# Design review: a minibinder for ketohexokinase

This site on ketohexokinase, the enzyme that phosphorylates fructose, posed a mixed chemical problem. A binder had to cover nonpolar helical surfaces, accommodate the charged side chains beside them and satisfy the backbone of an exposed strand.

Target sequence: MGETGPPGPSGPPGKDGEQGPVGPPAPLPQVFISKDLARHFGYQSAPEALRGLRGRIQPGATLICAWAEEGADALGPDGQLVHSDAFPPETLVDTLGAGDTFNAAVIFALAEGRSLQDALTFGCRIAGRKCGIQGFDGIV

Starting binder, 67 residues: QKKLTKKEEIEELIEFLEKGEIPPGSLYVSGSIEKIIKIIRKIDPDLTDEEELEIRRNTVVLDLNNQ

Folding the sequences together gives this model.
Amino acid sequence: MGETGPPGPSGPPGKDGEQGPVGPPAPLPQVFISKDLARHFGYQSAPEALRGLRGRIQPGATLICAWAEEGADALGPDGQLVHSDAFPPETLVDTLGAGDTFNAAVIFALAEGRSLQDALTFGCRIAGRKCGIQGFDGIV
Amino acid sequence: QKKLTKKEEIEELIEFLEKGEIPPGSLYVSGSIEKIIKIIRKIDPDLTDEEELEIRRNTVVLDLNNQ
């Protein structure tokens, strides 16, 4: 009886506007776009990919695209594009999982309530640190 | 069944997102989300199961490099 499944959607149905904004809104997605995917669509940079795909994805999503040595870009729900340079390590050791590490760091920072710019930069720093070590022990 | 190109698969995933829906993880890089969660737990060892579930619900990774 006490367990009703996962947390519900936005607040209860409203008569004056369908689903009103009273309850918590449905979560808005964070959409990570890989460099390989962006290039498959013919885009040549992260900003190009984000702006090109923005019109095809529901407004309110945050779009994030890492571009290896060029750093990363993100397009917030308000349409603001932010950028972080890459943070290459002094010695390249192991790049396996650098993209997953970037994504994880950005997701963590956003969940902490950090700004999109801060989250993006944190992602680039942690991914760069990952590339300079073997495995994932020591990325923080 | 018709075999889709990578571009056609991506177009289908984007159509899902155009409707304001988050595709289930089983429709795309499921192994990638598992790796991402493991790494988040290295960054934040106190991550709760509810926080993990919320991340899974709100995260979409558009990448055809799975399998």

The binder's first helix lay against target L37, F41 and R56, its second ran along target D100 to F108, and its strand paired with target Q30 to S34. All structures were computed, and every verdict on binding was a prediction from the modeled interface rather than a measurement.

Each candidate was made from the incumbent, the best design so far, and its substitutions were kept only if it fared better. Residues below belong to the binder unless marked as the target's.

## K6P, S32R and I39V

In this binder, K6P, S32R and I39V boosted predicted binding and were kept. On the second helix, R32 replaced serine's hydrogen bond to target D100 with packing and a salt bridge. The smaller V39 left that aspartate but still touched target T101, A104 and F136. P6 gave up contact with target H40, which K7 picked up. The new charge pair plausibly helped, although its effect was not isolated.

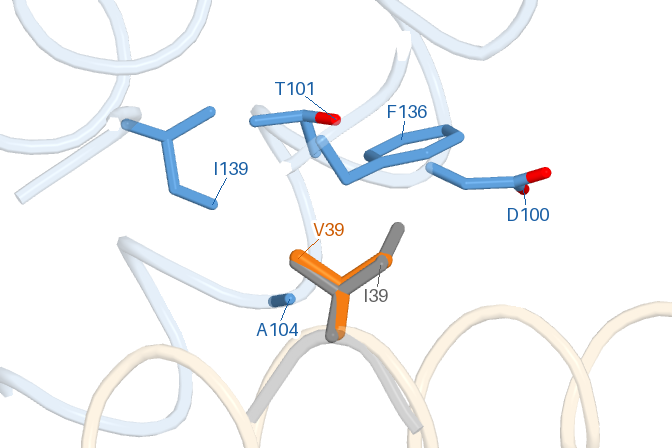
I39V is shown with the old side chain in gray, the new one in orange, and target D100, T101, A104, F136 and I139 in blue. Dashes in these pictures mark polar contacts in a single prediction; some don't hold up in repeat predictions, and the text doesn't count them.

## I14L and E18S

The short version for I14L with E18S: better predicted binding, so both were carried forward. The pose shifted, and L14 on the first helix reached target I57 as well as F41 and R56. Position 18 traded its salt bridge to target R56 for a hydrogen bond between backbones. Broader nonpolar packing may have outweighed the lost charge pair.

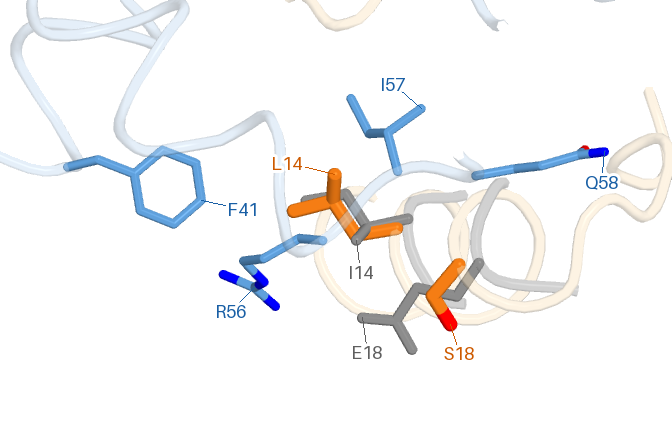
I14L and E18S are shown with target F41, R56, I57 and Q58.

## S30T and V60L

In this model, S30T and V60L appeared to leave the binder worse at binding the target. L60 preserved the strand pairing and reached target L28, while T30 lost a loop contact with target G2. As the pose moved, L14 lost target I57 and L17 lost target V31, so the extra bulk may have cost packing elsewhere.

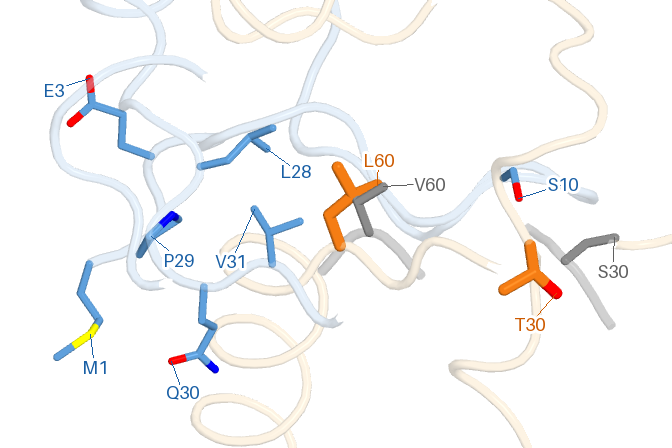
V60L and S30T appear with nearby target residues, including L28, P29, Q30 and V31.

## V29H, I40L and I55V

Predicted binding with V29H, I40L and I55V improved, making this candidate the incumbent. On the second helix, I40 had touched target A104 and I107; in a shifted pose, L40 lay among target A104, A105, F108, I126 and I139. V55 on the third helix kept target I107 and added L110 and A111. Position 29 made no lasting contact in either form, which suggested that fuller coverage of the hydrophobic face lay behind the gain.

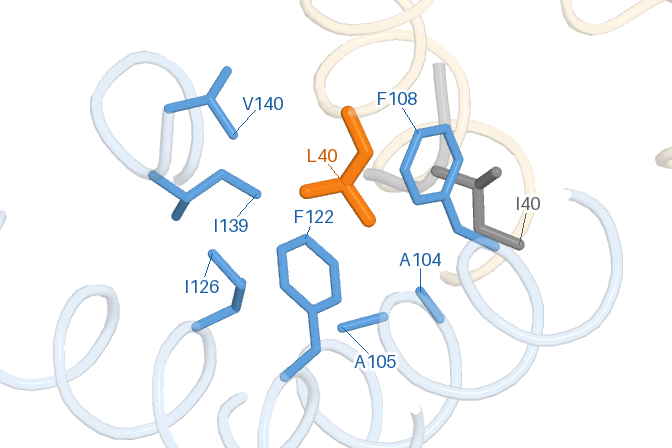
I40L appears among target A104, A105, F108, I126 and I139, with the old binder overlaid on the new pose.

## K19L, R32V and I33T

K19L, R32V and I33T were expected to weaken binding. V32 lost the salt bridge to target D100 and the packing against target F136. I33 had covered target D100, N103 and A104, whereas the smaller, polar threonine only grazed the aspartate. K19 had been marginal to the interface, so the second helix was the likelier source of the loss.

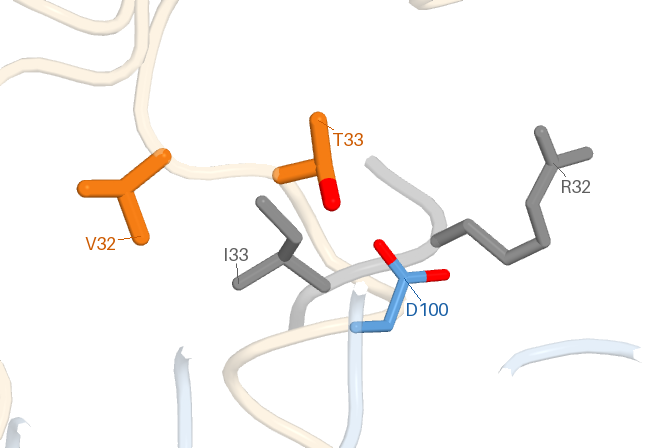
R32V and I33T appear beside target D100, with the old binder overlaid on the new pose.

## L17R, G20S and R41E

On this prediction, L17R, G20S and R41E would have made binding much weaker. L17 had rested on target P29, V31 and I57 and formed a backbone hydrogen bond with target Q58. Arginine, whose charge is costly to bury, made only glancing contacts. S20 lost glycine's backbone bond to target Q58, while E41 still lay against target F108. The damage probably centered on the end of the first helix.

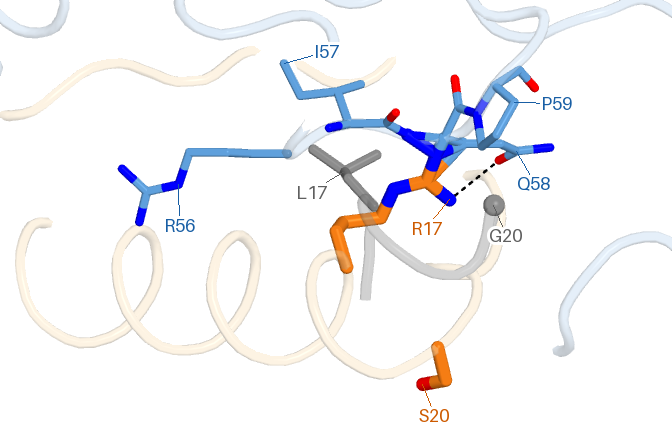
L17R and G20S appear with target R56 to P59, with the old binder overlaid on the new pose.

## P24E, V39I and L40I

In this binder, P24E, V39I and L40I reduced predicted binding. Restoring the isoleucines moved position 39 from target D137 and I139 back to target D100, T101, A104 and F136, and confined position 40 to target A104 and I107. Position 24 stayed clear of the target. The reversal supported the V39 and L40 combination without separating the two.

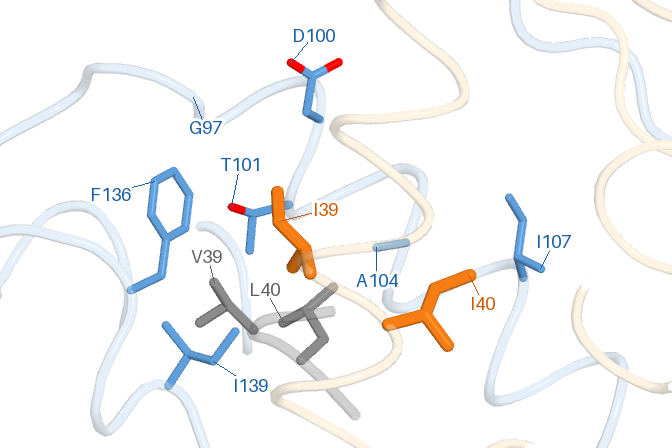
V39I and L40I appear with target D100, A104, I107, F136 and I139, with the old binder overlaid on the new pose.

## E11I, R32L and I37R

The short version for E11I, R32L and I37R: much worse predicted binding. The salt bridges from E11 to target R56 and from R32 to target D100 disappeared, although L32 retained arginine's packing partners. R37 lost isoleucine's hold on target A104 and I107. The chemistry seemed inverted, with hydrocarbon offered to charges and a charge offered to hydrocarbon.

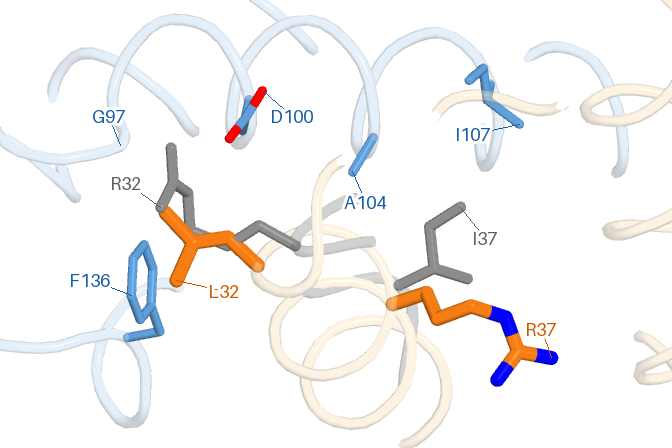
R32L and I37R are shown with target G97, D100, A104, I107 and F136.

## I10V and L27P

In this model, I10V and L27P appeared to leave a poorer binder. V10 still touched target L37 and added target F41, and loop position 27 had no persistent contact before or after. The contacts did not explain the result, though proline may have constrained the loop unfavorably.

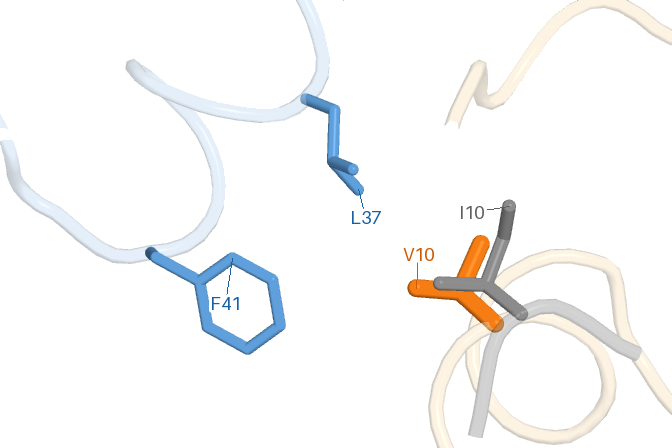
I10V is shown with target L37 and F41.

## P24L and D44T

Predicted binding with P24L and D44T worsened sharply. In the loop after the second helix, T44 kept the packing against target F108 and E112 and replaced an apparent repulsion from that glutamate with a hydrogen bond. L24 made no stable contact. I43 lost target F108, but Y28 gained bonds to target D100 and N103, so the contacts accounted poorly for so large a drop.

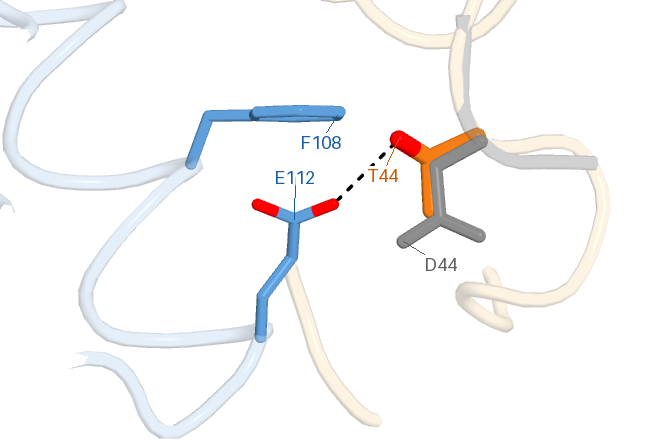
D44T is shown with target F108 and E112.

## L47I, E51F and L62I

L47I, E51F and L62I were expected to weaken binding greatly. Loop residue L47 had covered target F108, A111 and E112, and isoleucine lost all of this, while F51 settled against target A111. I62 kept the strand pairing and reached target L37 but dropped an additional hydrogen bond to target S34. Branching nearer the backbone may have suited these leucine sites poorly.

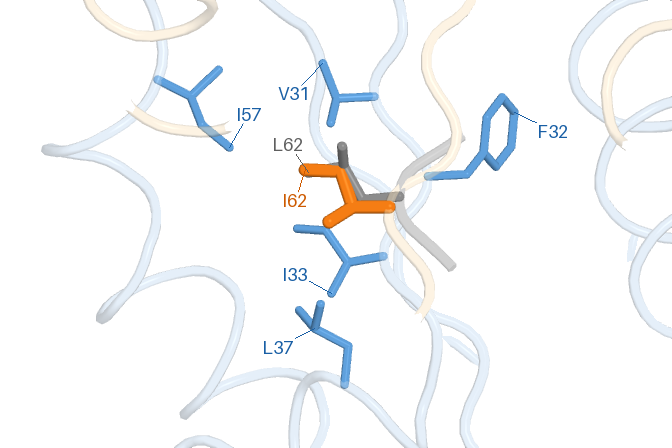
L62I is shown with target V31, F32, I33, L37 and I57.

## L17W and P24L

On this prediction, L17W and P24L would have made binding weaker. In a shifted pose, W17 retained target I57 but lost target P29, V31 and the backbone bond to Q58. L24 now touched target P29. Hydrophobicity alone seemed insufficient at position 17, where the indole was probably too large to sit as leucine had.

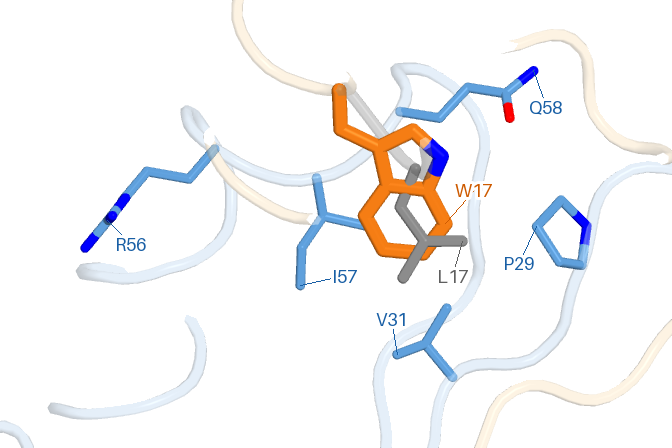
L17W is shown with target P29, V31, R56, I57 and Q58.

## G20T and E52V

In this binder, G20T and E52V reduced computed binding. T20 merely brushed target Q58, to which the glycine backbone had hydrogen-bonded, and V52 lost a faint contact with target A111. Glycine can adopt backbone angles that other residues resist, which could explain why both serine and threonine lost this bond.

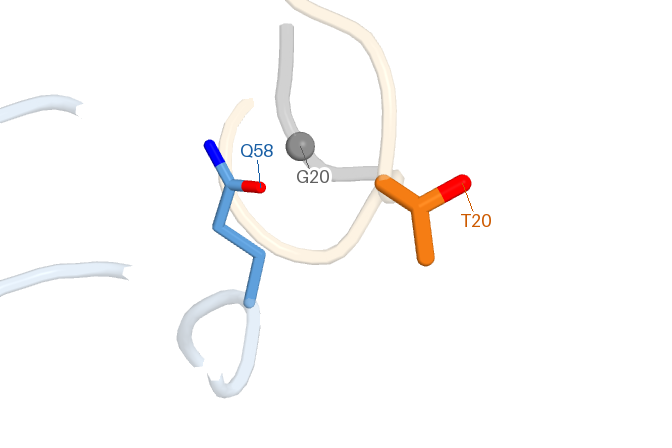
G20T is shown beside target Q58.

## L14I, L17P and E52A

The short version for L14I, L17P and E52A: worse predicted binding. The pose moved, I14 only skimmed target L53 and R56, and neither P17 nor A52 held a contact. Proline lacks the amide hydrogen used in helical bonding, so it may have distorted the end of the first helix as well as removing leucine's packing.

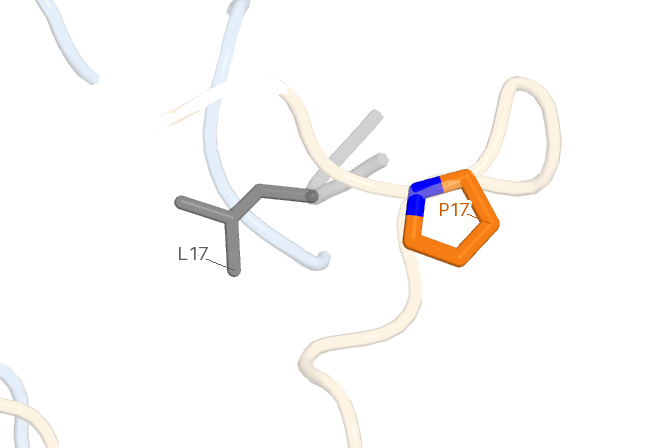
L17P appears with the old binder overlaid on the new pose and no target residue near enough to draw.

## K19N, D44G and N58L

In this model, K19N, D44G and N58L appeared to weaken the binder's hold. Like asparagine, L58 touched target P27 and bonded through its backbone to target Q30, and position 19 remained peripheral. G44 lost target E112 and most of its contact with target F108, making lost packing or a looser loop the likeliest cause.

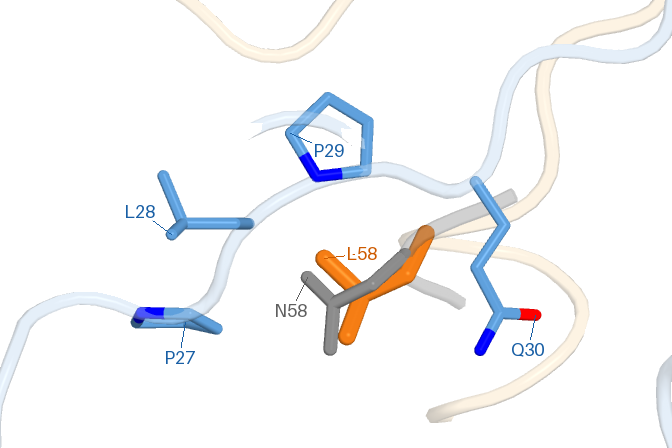
N58L is shown with target P27, L28, P29 and Q30.

## E21Y and L62F

Predicted binding with E21Y and L62F worsened. Position 21 remained off the interface. F62 preserved the backbone pairing with target F32 and S34, but its side chain moved from target V31 to I33 and L37 as the pose shifted. The rigid ring may have fitted beside the strand less well than leucine.

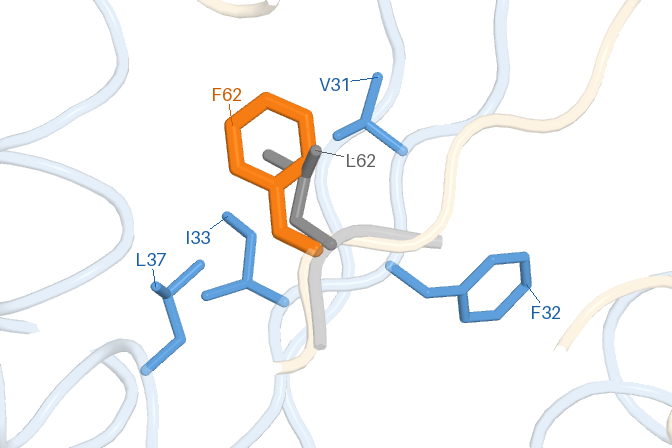
L62F is shown with target V31, F32, I33 and L37.

## I10G, S18H and S30K

I10G, S18H and S30K were expected to weaken binding severely. G10 surrendered most of the packing against target L37, and K30 lost the hydrogen bond that serine made to target D100 in the incumbent. In the altered pose, H18 touched target R56 and bonded to the backbone of target G55. Those gains were apparently outweighed, perhaps partly because glycine destabilizes helices.

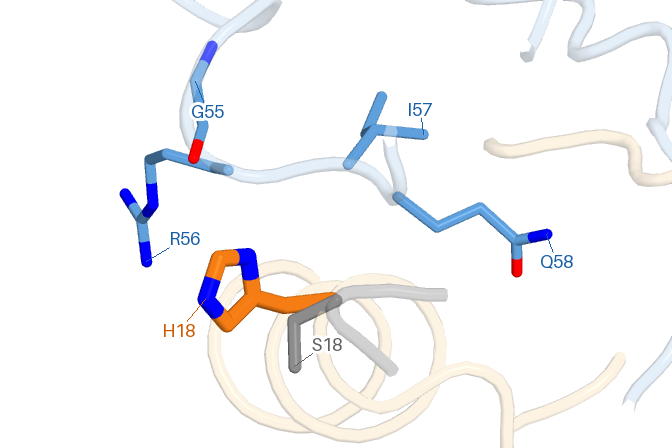
S18H is shown with target G55, R56, I57 and Q58.

## P24T, D44Q and L64M

On this prediction, P24T, D44Q and L64M would have made binding far weaker. Q44 still touched target F108 and E112, M64 still touched target L37 and H40, and T24 stayed unengaged. Elsewhere, L40 exchanged target A104 for F122, and Y28 gained contacts. These changes offered no clear explanation, although losing proline could have loosened its loop.

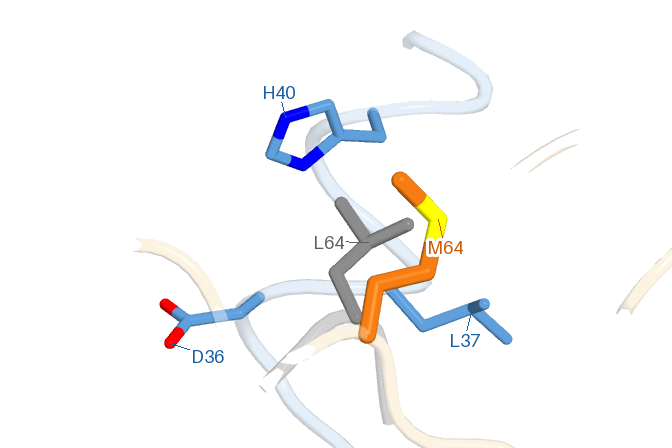
L64M is shown with target D36, L37 and H40.

## E11R and L62K

In this binder, E11R and L62K greatly reduced predicted binding. No reliable pose emerged, so new contacts could not be assigned. E11 had paired with target R56, and L62 had rested against target V31. Charge repulsion at the first site and a poorly accommodated lysine at the second were both plausible causes.

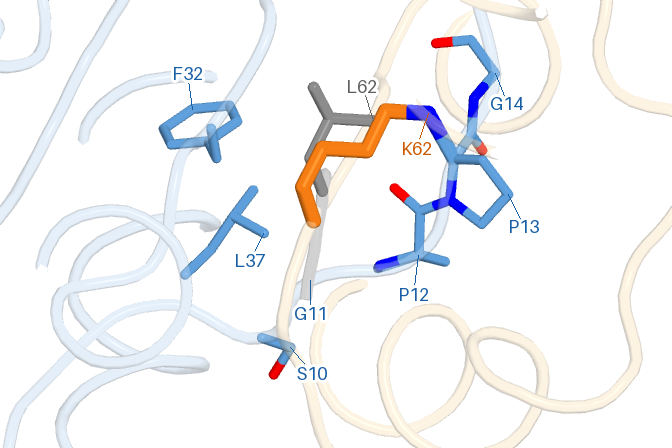
L62K is shown in an uncertain pose with target S10 to G14, F32 and L37.

## The design with K6P, I14L, E18S, V29H, S32R, I39V, I40L and I55V

The fourth candidate was the best overall. It was predicted to bind far better than the starting design, and its interface was modeled with confidence.

Final sequence: QKKLTPKEEIEELLEFLSKGEIPPGSLYHSGRIEKIIKVLRKIDPDLTDEEELEVRRNTVVLDLNNQ

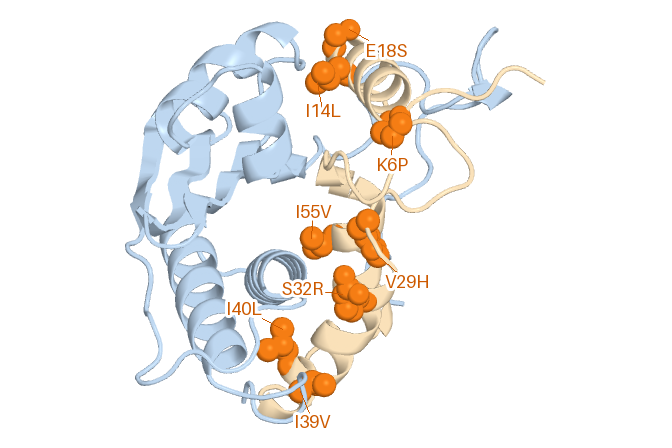
The final complex is shown with the target in pale blue, the binder in pale orange and the substituted side chains as orange spheres.

## What the predictions favored

Because substitutions always came in groups, preferences at single positions remained inferences. The predictions favored a broad aliphatic surface against the target helix bearing A104, I107, F108 and A111, supplied by I33, I36, I37, L40, I43, L47 and V55, with V39 alongside. They also favored I10 against target L37, and L14 and L17 around target I57. Shape appeared to matter, since designs with leucine at 14, 40, 47 and 62 fared better than those with isoleucine.

The favored polar contacts were E11 with target R56, R32 and S30 with target D100, and the backbones of L17 and G20 with target Q58. N58, V60 and L62 paired with the target strand, where intact backbone bonds did not rescue candidates with bulkier side chains.

The predictions argued against removing the salt bridges at 11 and 32, placing charges at 17, 37 or 62, and putting aromatic rings at 17 or 62. Every candidate that replaced G20, P24 or D44 also lost, even though P24 had no lasting target contact and D44 sat near a like charge, so the models favored leaving those loop residues alone.